# Recognition of YceD by a helical minibinder

The target was the large ribosomal RNA subunit accumulation protein YceD.

Target sequence: MSQTLSCSAVLDNPRMFDVFAFARKQQQASGEVLVQNLSRILNEVTPDKLAQHPALRWNVTGAIRQELVAGGKSVAMPYLRLTLEGALWLECQRCLEPYQEPLTIDIWYRIVQNSAQADAAPANDERADVIVGSRQFDLIDLIDEELLLSLPLVPKHSVCPFTHESIVGYGVETSN

Starting design: SSELREKLIREGRERMEALGLDMDEIEEEFYLMADRFFKNYGDLEPEEVRTRFNFPLRRLIRNYWRRQ

In silico complex, binder last:
Amino acid sequence: MSQTLSCSAVLDNPRMFDVFAFARKQQQASGEVLVQNLSRILNEVTPDKLAQHPALRWNVTGAIRQELVAGGKSVAMPYLRLTLEGALWLECQRCLEPYQEPLTIDIWYRIVQNSAQADAAPANDERADVIVGSRQFDLIDLIDEELLLSLPLVPKHSVCPFTHESIVGYGVETSN
Amino acid sequence: SSELREKLIREGRERMEALGLDMDEIEEEFYLMADRFFKNYGDLEPEEVRTRFNFPLRRLIRNYWRRQ
């Protein structure tokens, strides 16, 4: 058996894979996703920018962490790391003009078996968030959901290039 | 539905209060999160909406504790 170098692989179908096996085998994969294929986040992107929106880059890493349980036994717990890089074109809520929101997402999830286990998980676990795993796991749906959670609550420029007239009560009109 | 939305919002508030979060501090953020959630997932089947709502709620609570 030849040794495998630590390189990223490609998932054959990122919408349908066994995420438990992925974690157990400590696999890694990378890819890109078009925003138009993210059925929820596409509704947050500026419509004028959607057709030519740059792809987002993702990486996932499966991992096992040994955790102690009652009785002093060590249990292997499956984890998934997701990174996302790129930017989203959003509408600034102050000036209503488009801007690019940079993305740097790097998050760990503990993989549980079902919704009941997810609901029982402590909300204040600082080590990881929780996802429900599947043998037919949809990574693209997870990316879509994670992007929604990571958007600023009120998207806006750091500094707007001009003041929108509907916001200003003192009669200053911007032209360009 | 409107009825499911109201139920999930009420239960989420109750969960945060039970966990000891300062509701004056977190309430606006919670309602903004809920608005975005229902905009994007409110059209799904009620059981799936209920299941999915727990994810953003847990994230909100976790972020609150990290700020403390």

The starting design, a 68-residue minibinder, sat against YceD through its second and third helices. The second helix lay along the target's Arg40, Glu44 and the largely nonpolar stretch from Leu148 to Leu153. The third faced a mixed surface where the target's acidic Asp129, Asp141, Glu145 and Glu146 lay near Tyr109, Ile131 and Leu149. All structures and binding effects described here were computed rather than measured.

1. The first mutant combined Asn54Asp and Arg59Leu. The binder's Asn54 had hydrogen-bonded to the target's Asp119, and Arg59 had formed salt bridges with Asp129 and Glu146. Predicted recognition was about equal to that of the starting design. Asp54 found no steady partner and Leu59 only grazed the target's Ala118 and Val130, but the binder sat differently, which may have masked the losses. Neither swap was kept.

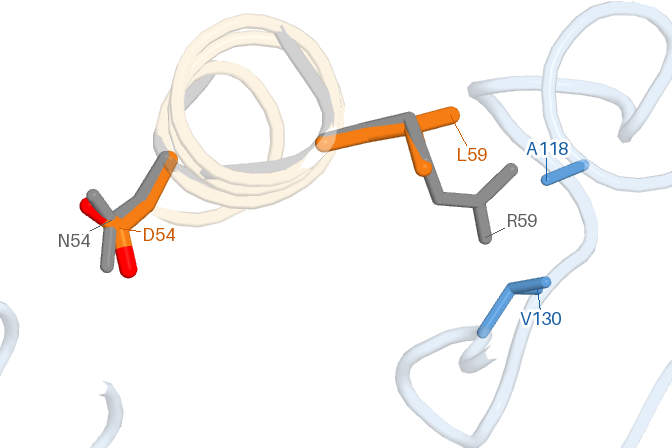
Arg59Leu and Asn54Asp near the target's Ala118 and Val130, with the old binder laid onto the new pose and old side chains gray, new ones orange and target residues blue. Here and below, any dashes link polar atoms that lie close in one sampled model; the text follows the consensus of the predictions, so the two can differ.

2. Arg58Tyr replaced a third-helix arginine that had paired with the target's Asp129 and hydrogen-bonded to the backbone of Ala118 and Val130. The swap brought a large gain in predicted affinity, and this mutant became the best design so far. Tyr58 rested on the target's Pro122, while the binder's Ile61, Arg62 and Trp65 lost their earlier packing. Aromatic rings stack well on proline, but that hardly explained so large a gain.

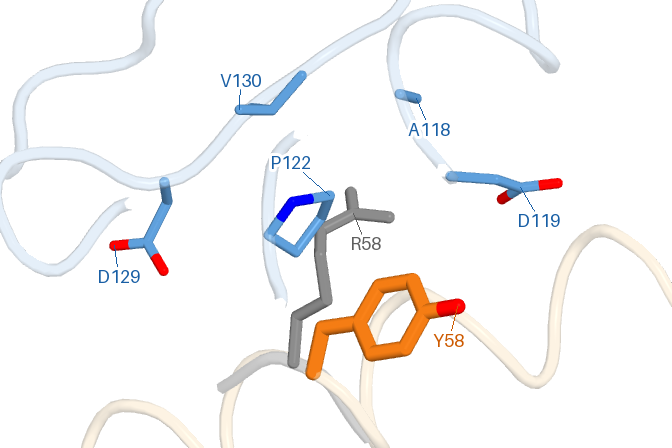
Arg58Tyr with the target's Ala118, Asp119, Pro122, Asp129 and Val130.

3. Asn40Glu altered a second-helix residue that had packed against the target's Arg40 and Leu148 and hydrogen-bonded to Arg40 and Glu44. Following the swap, YceD was expected to be bound far less well than by the best design so far. The pose changed, and Glu40 held no lasting contact. A carboxylate cannot donate hydrogen bonds as an amide does, and the target's Glu44 probably repelled it.

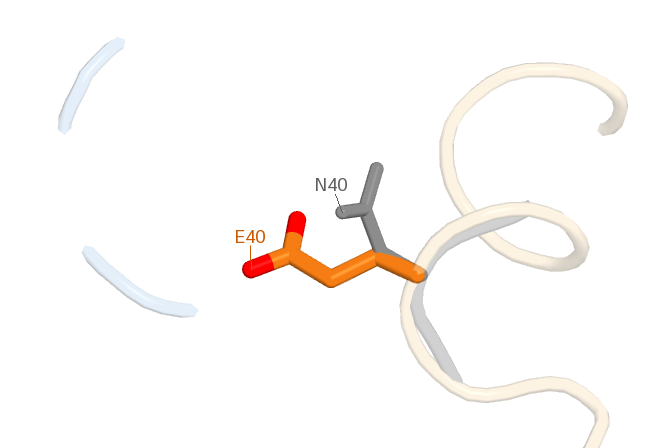
Asn40Glu, with the old binder laid onto the new pose and no target residue close enough to draw.

4. Arg36Tyr was paired with Tyr58Lys. The binder's Arg36 had hydrogen-bonded to the backbone of the target's Leu148, Leu151 and Pro152 and packed among nearby leucines, while Tyr58 had lain on Pro122. In the model, the pair seemed to hurt binding badly. In an altered pose, Tyr36 was disengaged, and Lys58 reached the target's Asp129, Glu146 and Leu149. Losing the arginine's backbone grip was a plausible cause, though the swaps could not be separated.

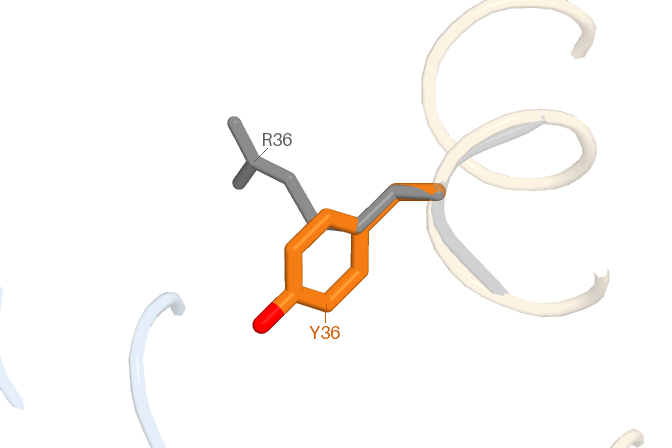
Arg36Tyr, with the old binder laid onto the new pose and no target residue within drawing range.

5. Arg52Ser shortened a third-helix side chain that had formed salt bridges with the target's Asp141 and Glu145. Predicted recognition was poorer than in the best design so far. Serine made no steady contact, presumably lacking both the reach and the charge to engage these carboxylates.

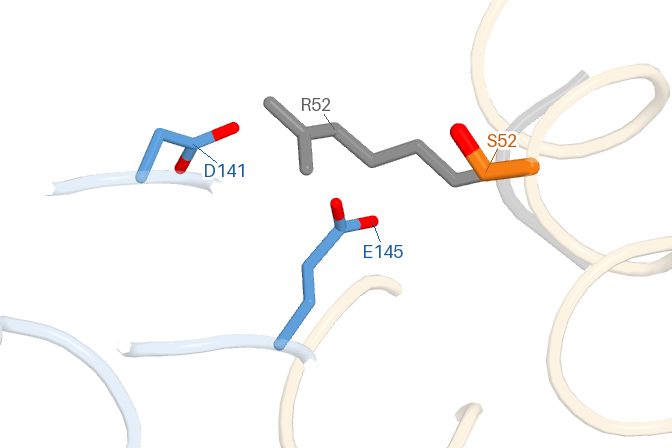
Arg52Ser beside the target's Asp141 and Glu145.

6. Tyr41Leu and Trp65Arg came together. The binder's Tyr41 had packed against the target's Arg40 and Leu148, and Trp65 against Ala123 and Glu126. The pair registered little effect on predicted affinity and was not kept. Leu41 only brushed the target's Arg40, and Arg65 its Asn124. New hydrogen bonds, from the binder's Arg36 to the Leu153 backbone and from its Asn40 to the target's Asn43, may have offset the lost packing.

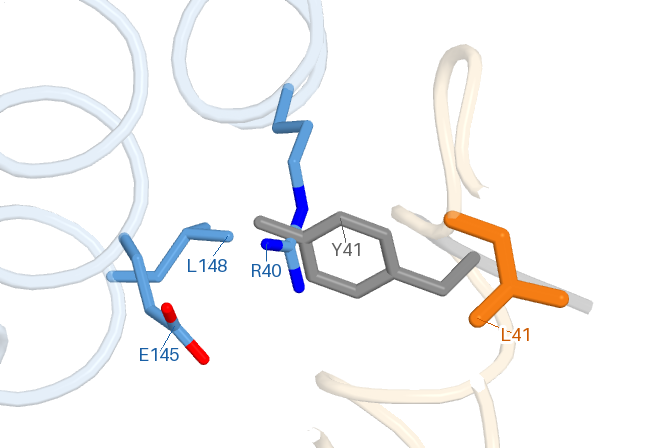
Tyr41Leu with the target's Arg40, Glu145 and Leu148.

7. Leu19Met, in the first helix, accompanied Thr51Val, in the third. Neither original residue had held a steady contact with YceD. After these swaps the target was expected to be bound better, and the mutant became the best design so far. Met19 packed against the target's Ala123 and Asn124, and Val51 against Ser115. Added packing at the edge of the interface probably helped, although neither swap could be credited alone.

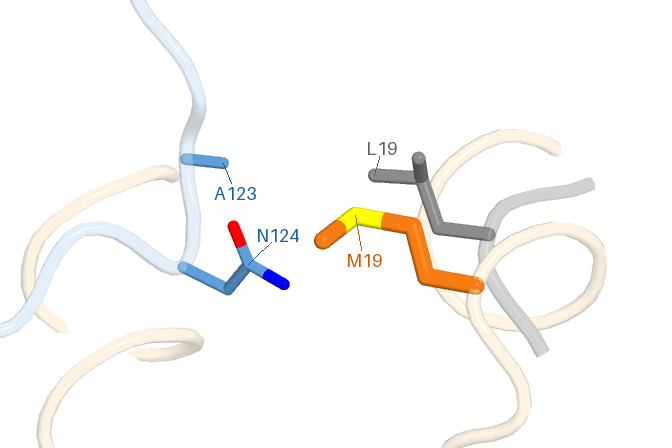
Leu19Met beside the target's Ala123 and Asn124.

8. Arg52Leu put a nonpolar side chain in place of the arginine that paired with the target's Asp141 and Glu145. It appeared very damaging to modelled binding, and no reliable pose emerged. Like serine, leucine could not form salt bridges, and it may have done further harm by shielding the carboxylates from water.

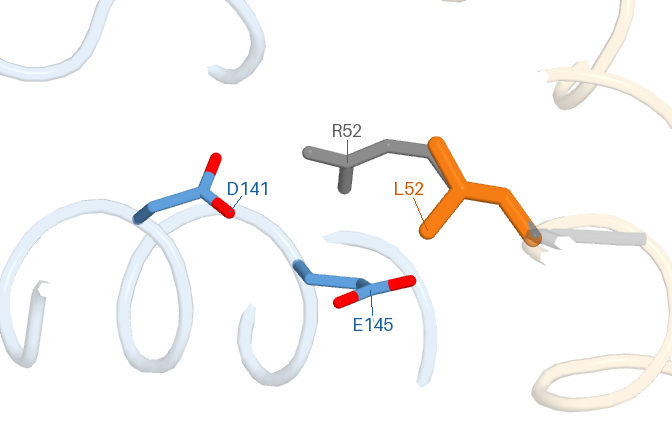
Arg52Leu, with the mutant laid onto the earlier design's pose near the target's Asp141 and Glu145.

9. Tyr41Glu exchanged the second-helix ring that lay on the target's Arg40 and Leu148 for an acid. Predicted recognition fell far below that of the best design so far. Glu41 had no stable partner, and the binder's Glu29, Lys39 and Asn40 each lost contacts. Since leucine had been tolerated here, albeit with another swap, the likely problem was negative charge near the target's Leu148, Asp144 and Glu145.

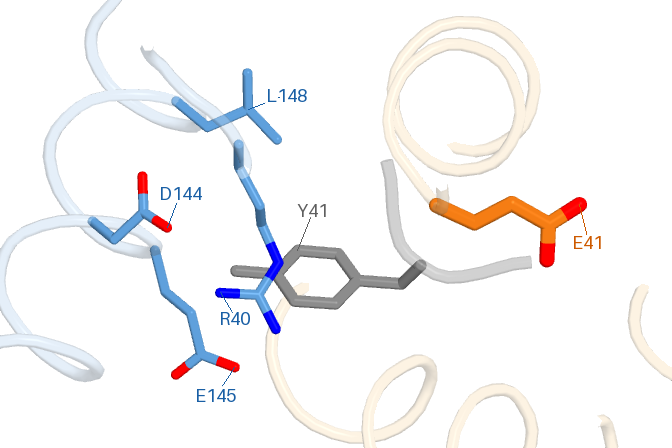
Tyr41Glu among the target's Arg40, Asp144, Glu145 and Leu148.

10. Arg36Phe replaced the arginine that hydrogen-bonded to the backbone of the target's Leu148, Leu151 and Pro152. The prediction signalled a large loss of affinity, and the binder could not be placed with confidence. Together with the earlier tyrosine mutant, this suggested that a ring could not stand in for a guanidinium group donating hydrogen bonds to backbone carbonyls, even among leucines.

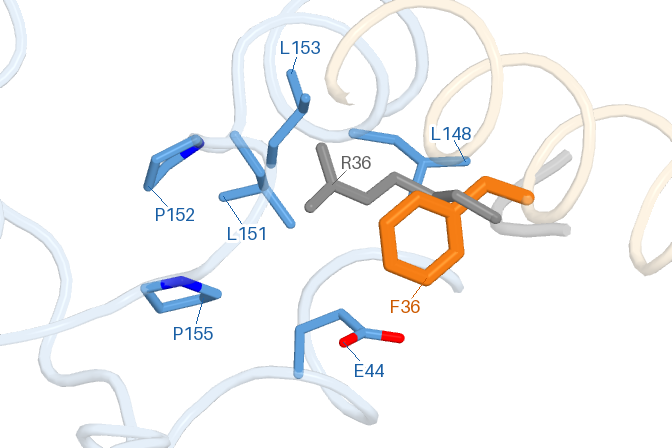
Arg36Phe with the target's Glu44, Leu148, Leu151, Pro152, Leu153 and Pro155.

11. Leu32Asn was combined with Arg52Asn. The binder's Leu32 had packed on the target's Leu153, and Arg52 had paired with Asp141 and Glu145. YceD was expected to be bound far less well than by the best design so far, and the pose was uncertain. The result fitted the earlier losses at position 52, but the share due to Asn32 was unknown.

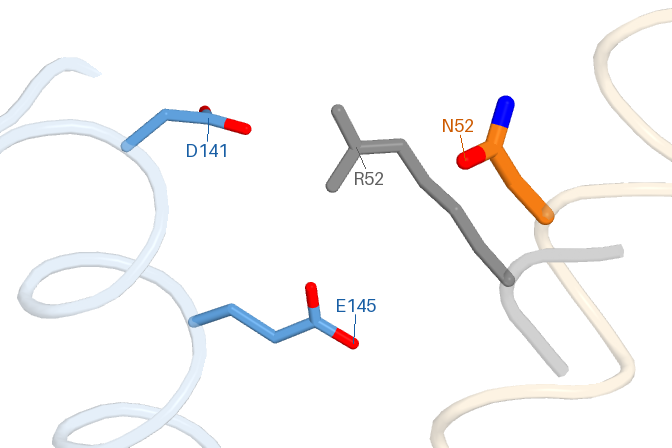
Arg52Asn near the target's Asp141 and Glu145.

12. Arg59Lys changed the third-helix cation that paired with the target's Asp129 and Glu146 and lay against Leu149. The swap seemed to hurt modelled binding. Lysine kept those same partners, but the binder's Lys39, Phe55 and Arg62 lost contacts. Arginine's broader head may have steadied this particular pose, for the first mutant had managed without it in a different one.

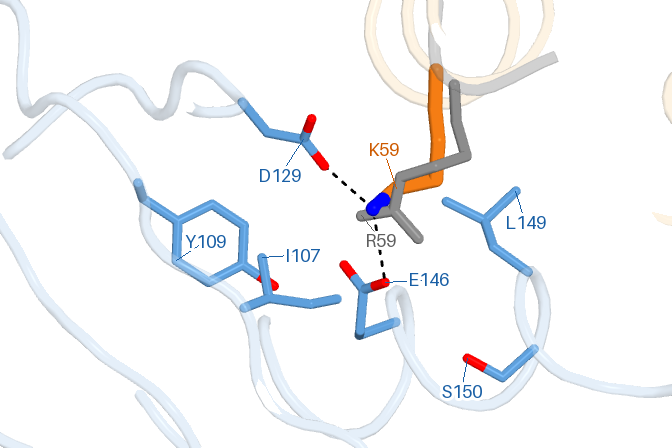
Arg59Lys with the target's Ile107, Tyr109, Asp129, Glu146, Leu149 and Ser150.

13. Met19Ile and Glu29Met were made together. The binder's Met19 had touched the target's Ala123 and Asn124, and Glu29 had rested on Leu153. Predicted recognition was far poorer than in the best design so far. Met29 still packed on Leu153, whereas Ile19, like the original leucine, had no lasting contact. Methionine's reach at position 19 may therefore have mattered, though neither swap was tested alone.

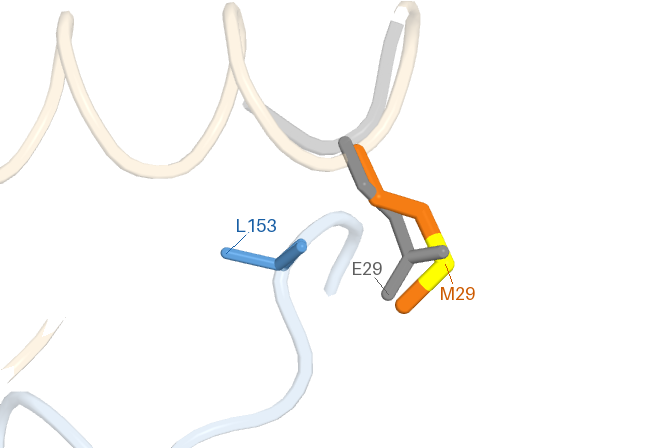
Glu29Met beside the target's Leu153.

14. Phe55Arg replaced a third-helix ring that had packed against the target's Tyr109, Ile131, Glu145 and Leu149. The prediction indicated a gain in affinity, and this mutant became the best design so far. Arg55 formed salt bridges with the target's Asp129, Glu145 and Glu146 while still packing on Glu145 and Leu149. Arginine apparently suited this mixed surface, its stem preserving some packing and its tip satisfying the acids.

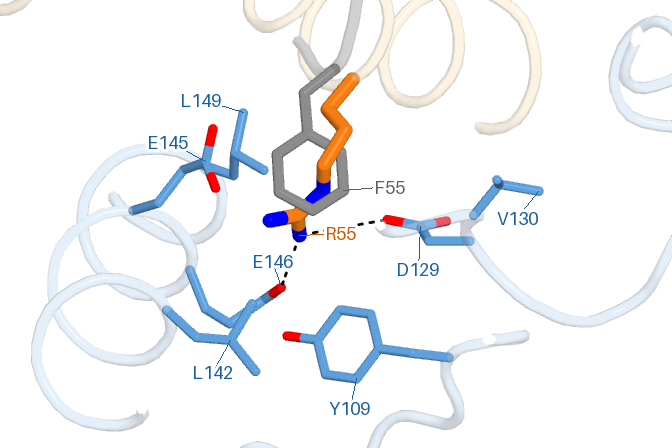
Phe55Arg among the target's Tyr109, Asp129, Val130, Leu142, Glu145, Glu146 and Leu149.

15. Lys39His altered a second-helix residue that had formed a salt bridge with the target's Glu44. YceD was expected to be bound about as well as by the best design so far, which was retained. His39 made only glancing contact with Glu44, suggesting that the salt bridge had contributed little.

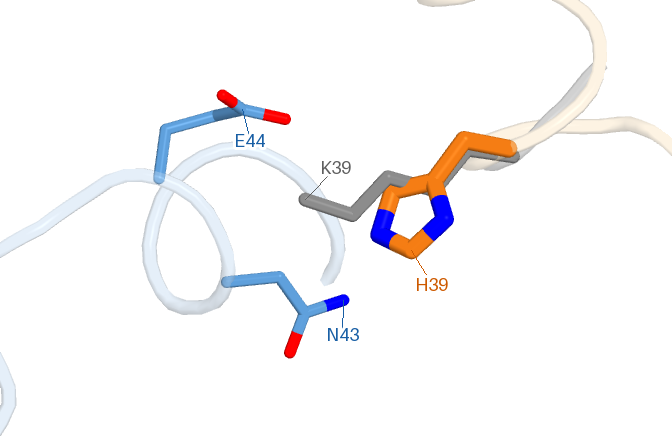
Lys39His near the target's Asn43 and Glu44.

16. Glu29Tyr changed a second-helix residue lying against the target's Leu153. It seemed not to matter for modelled binding and was not kept. Tyrosine packed on the same leucine, so the position appeared to accept quite different side chains.

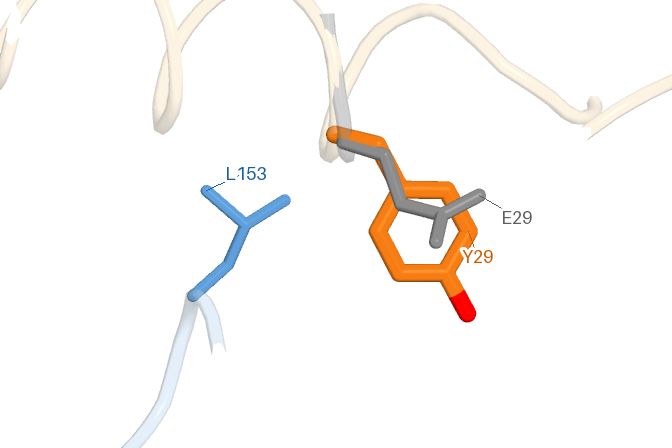
Glu29Tyr beside the target's Leu153.

17. Leu32Lys replaced the other second-helix residue resting on the target's Leu153. Predicted recognition was about equal to that of the best design so far, and the swap was not carried forward. Lys32 packed against the target's Leu153 and Val154, its hydrocarbon stem probably standing in for leucine.

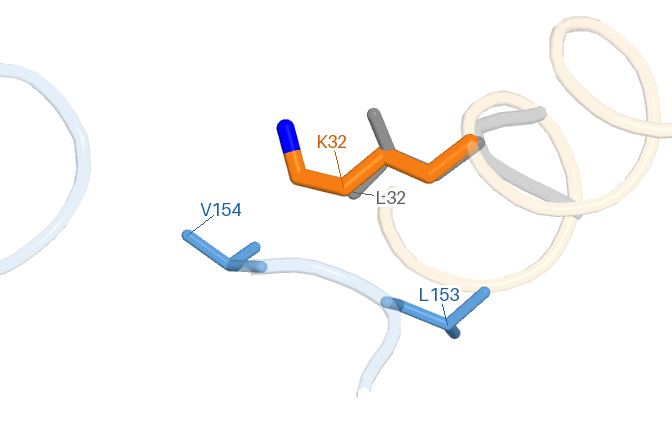
Leu32Lys with the target's Leu153 and Val154.

18. Glu47Gln accompanied Arg55Gln in the third helix. The binder's Glu47 had only skimmed the target's Ser115, while Arg55 had paired with Asp129, Glu145 and Glu146. The pair incurred a large loss of predicted affinity. Gln47 had no steady contact, and Gln55 packed on the target's Glu145 and hydrogen-bonded to the Val130 backbone. The binder's Arg50 also lost a salt bridge to the target's Asp119. Losing the charge at position 55, with neither salt bridges nor a ring to replace it, was the likelier cause, though it was not isolated.

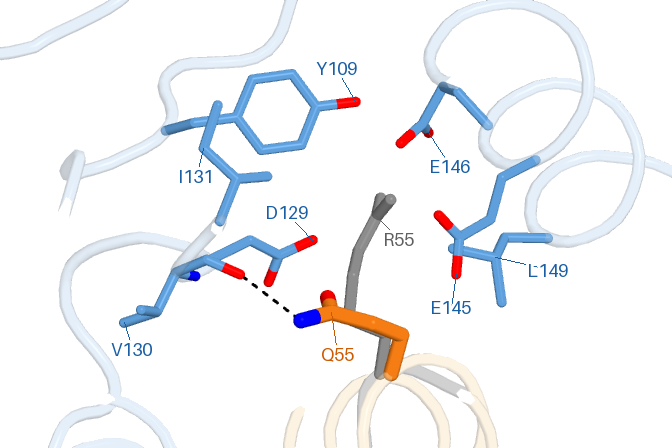
Arg55Gln with the target's Tyr109, Asp129, Val130, Ile131, Glu145, Glu146 and Leu149.

The best design overall was mutant 14, carrying Leu19Met, Thr51Val, Phe55Arg and Arg58Tyr. Its interface was modelled with confidence, and its predicted binding far exceeded that of the starting design.

Final design: SSELREKLIREGRERMEAMGLDMDEIEEEFYLMADRFFKNYGDLEPEEVRVRFNRPLYRLIRNYWRRQ

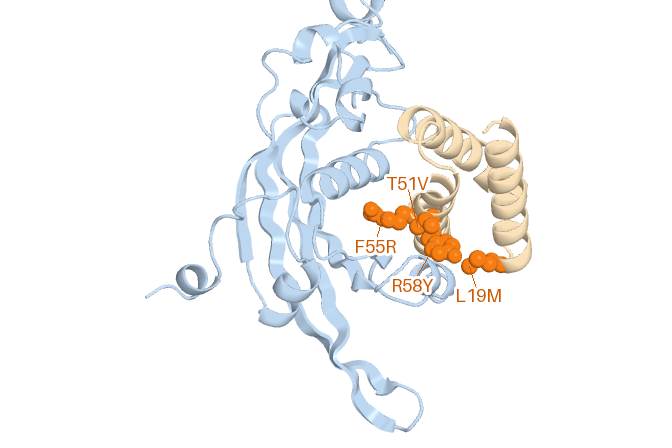
The final complex, with the target pale blue, the binder pale orange and side chains that differ from the start shown as orange spheres.

The predictions favored a binder with arginines at positions 52, 55 and 59, facing the target's acidic Asp129, Asp141, Glu145 and Glu146. On the second helix, they favored Arg36 to grip the target's backbone at Leu148, Leu151 and Pro152, a neutral amide at position 40 beside the target's Glu44, and an uncharged packing residue at position 41. Tyr58 was strongly preferred to arginine, although it held no steady contact in the final model, and Met19 and Val51 helped as a pair. Binder positions 29, 32 and 39 each tolerated a substitution. The predictions argued against aromatic rings at position 36, glutamate at 40 or 41, uncharged residues at 52, and even the conservative lysine at 59.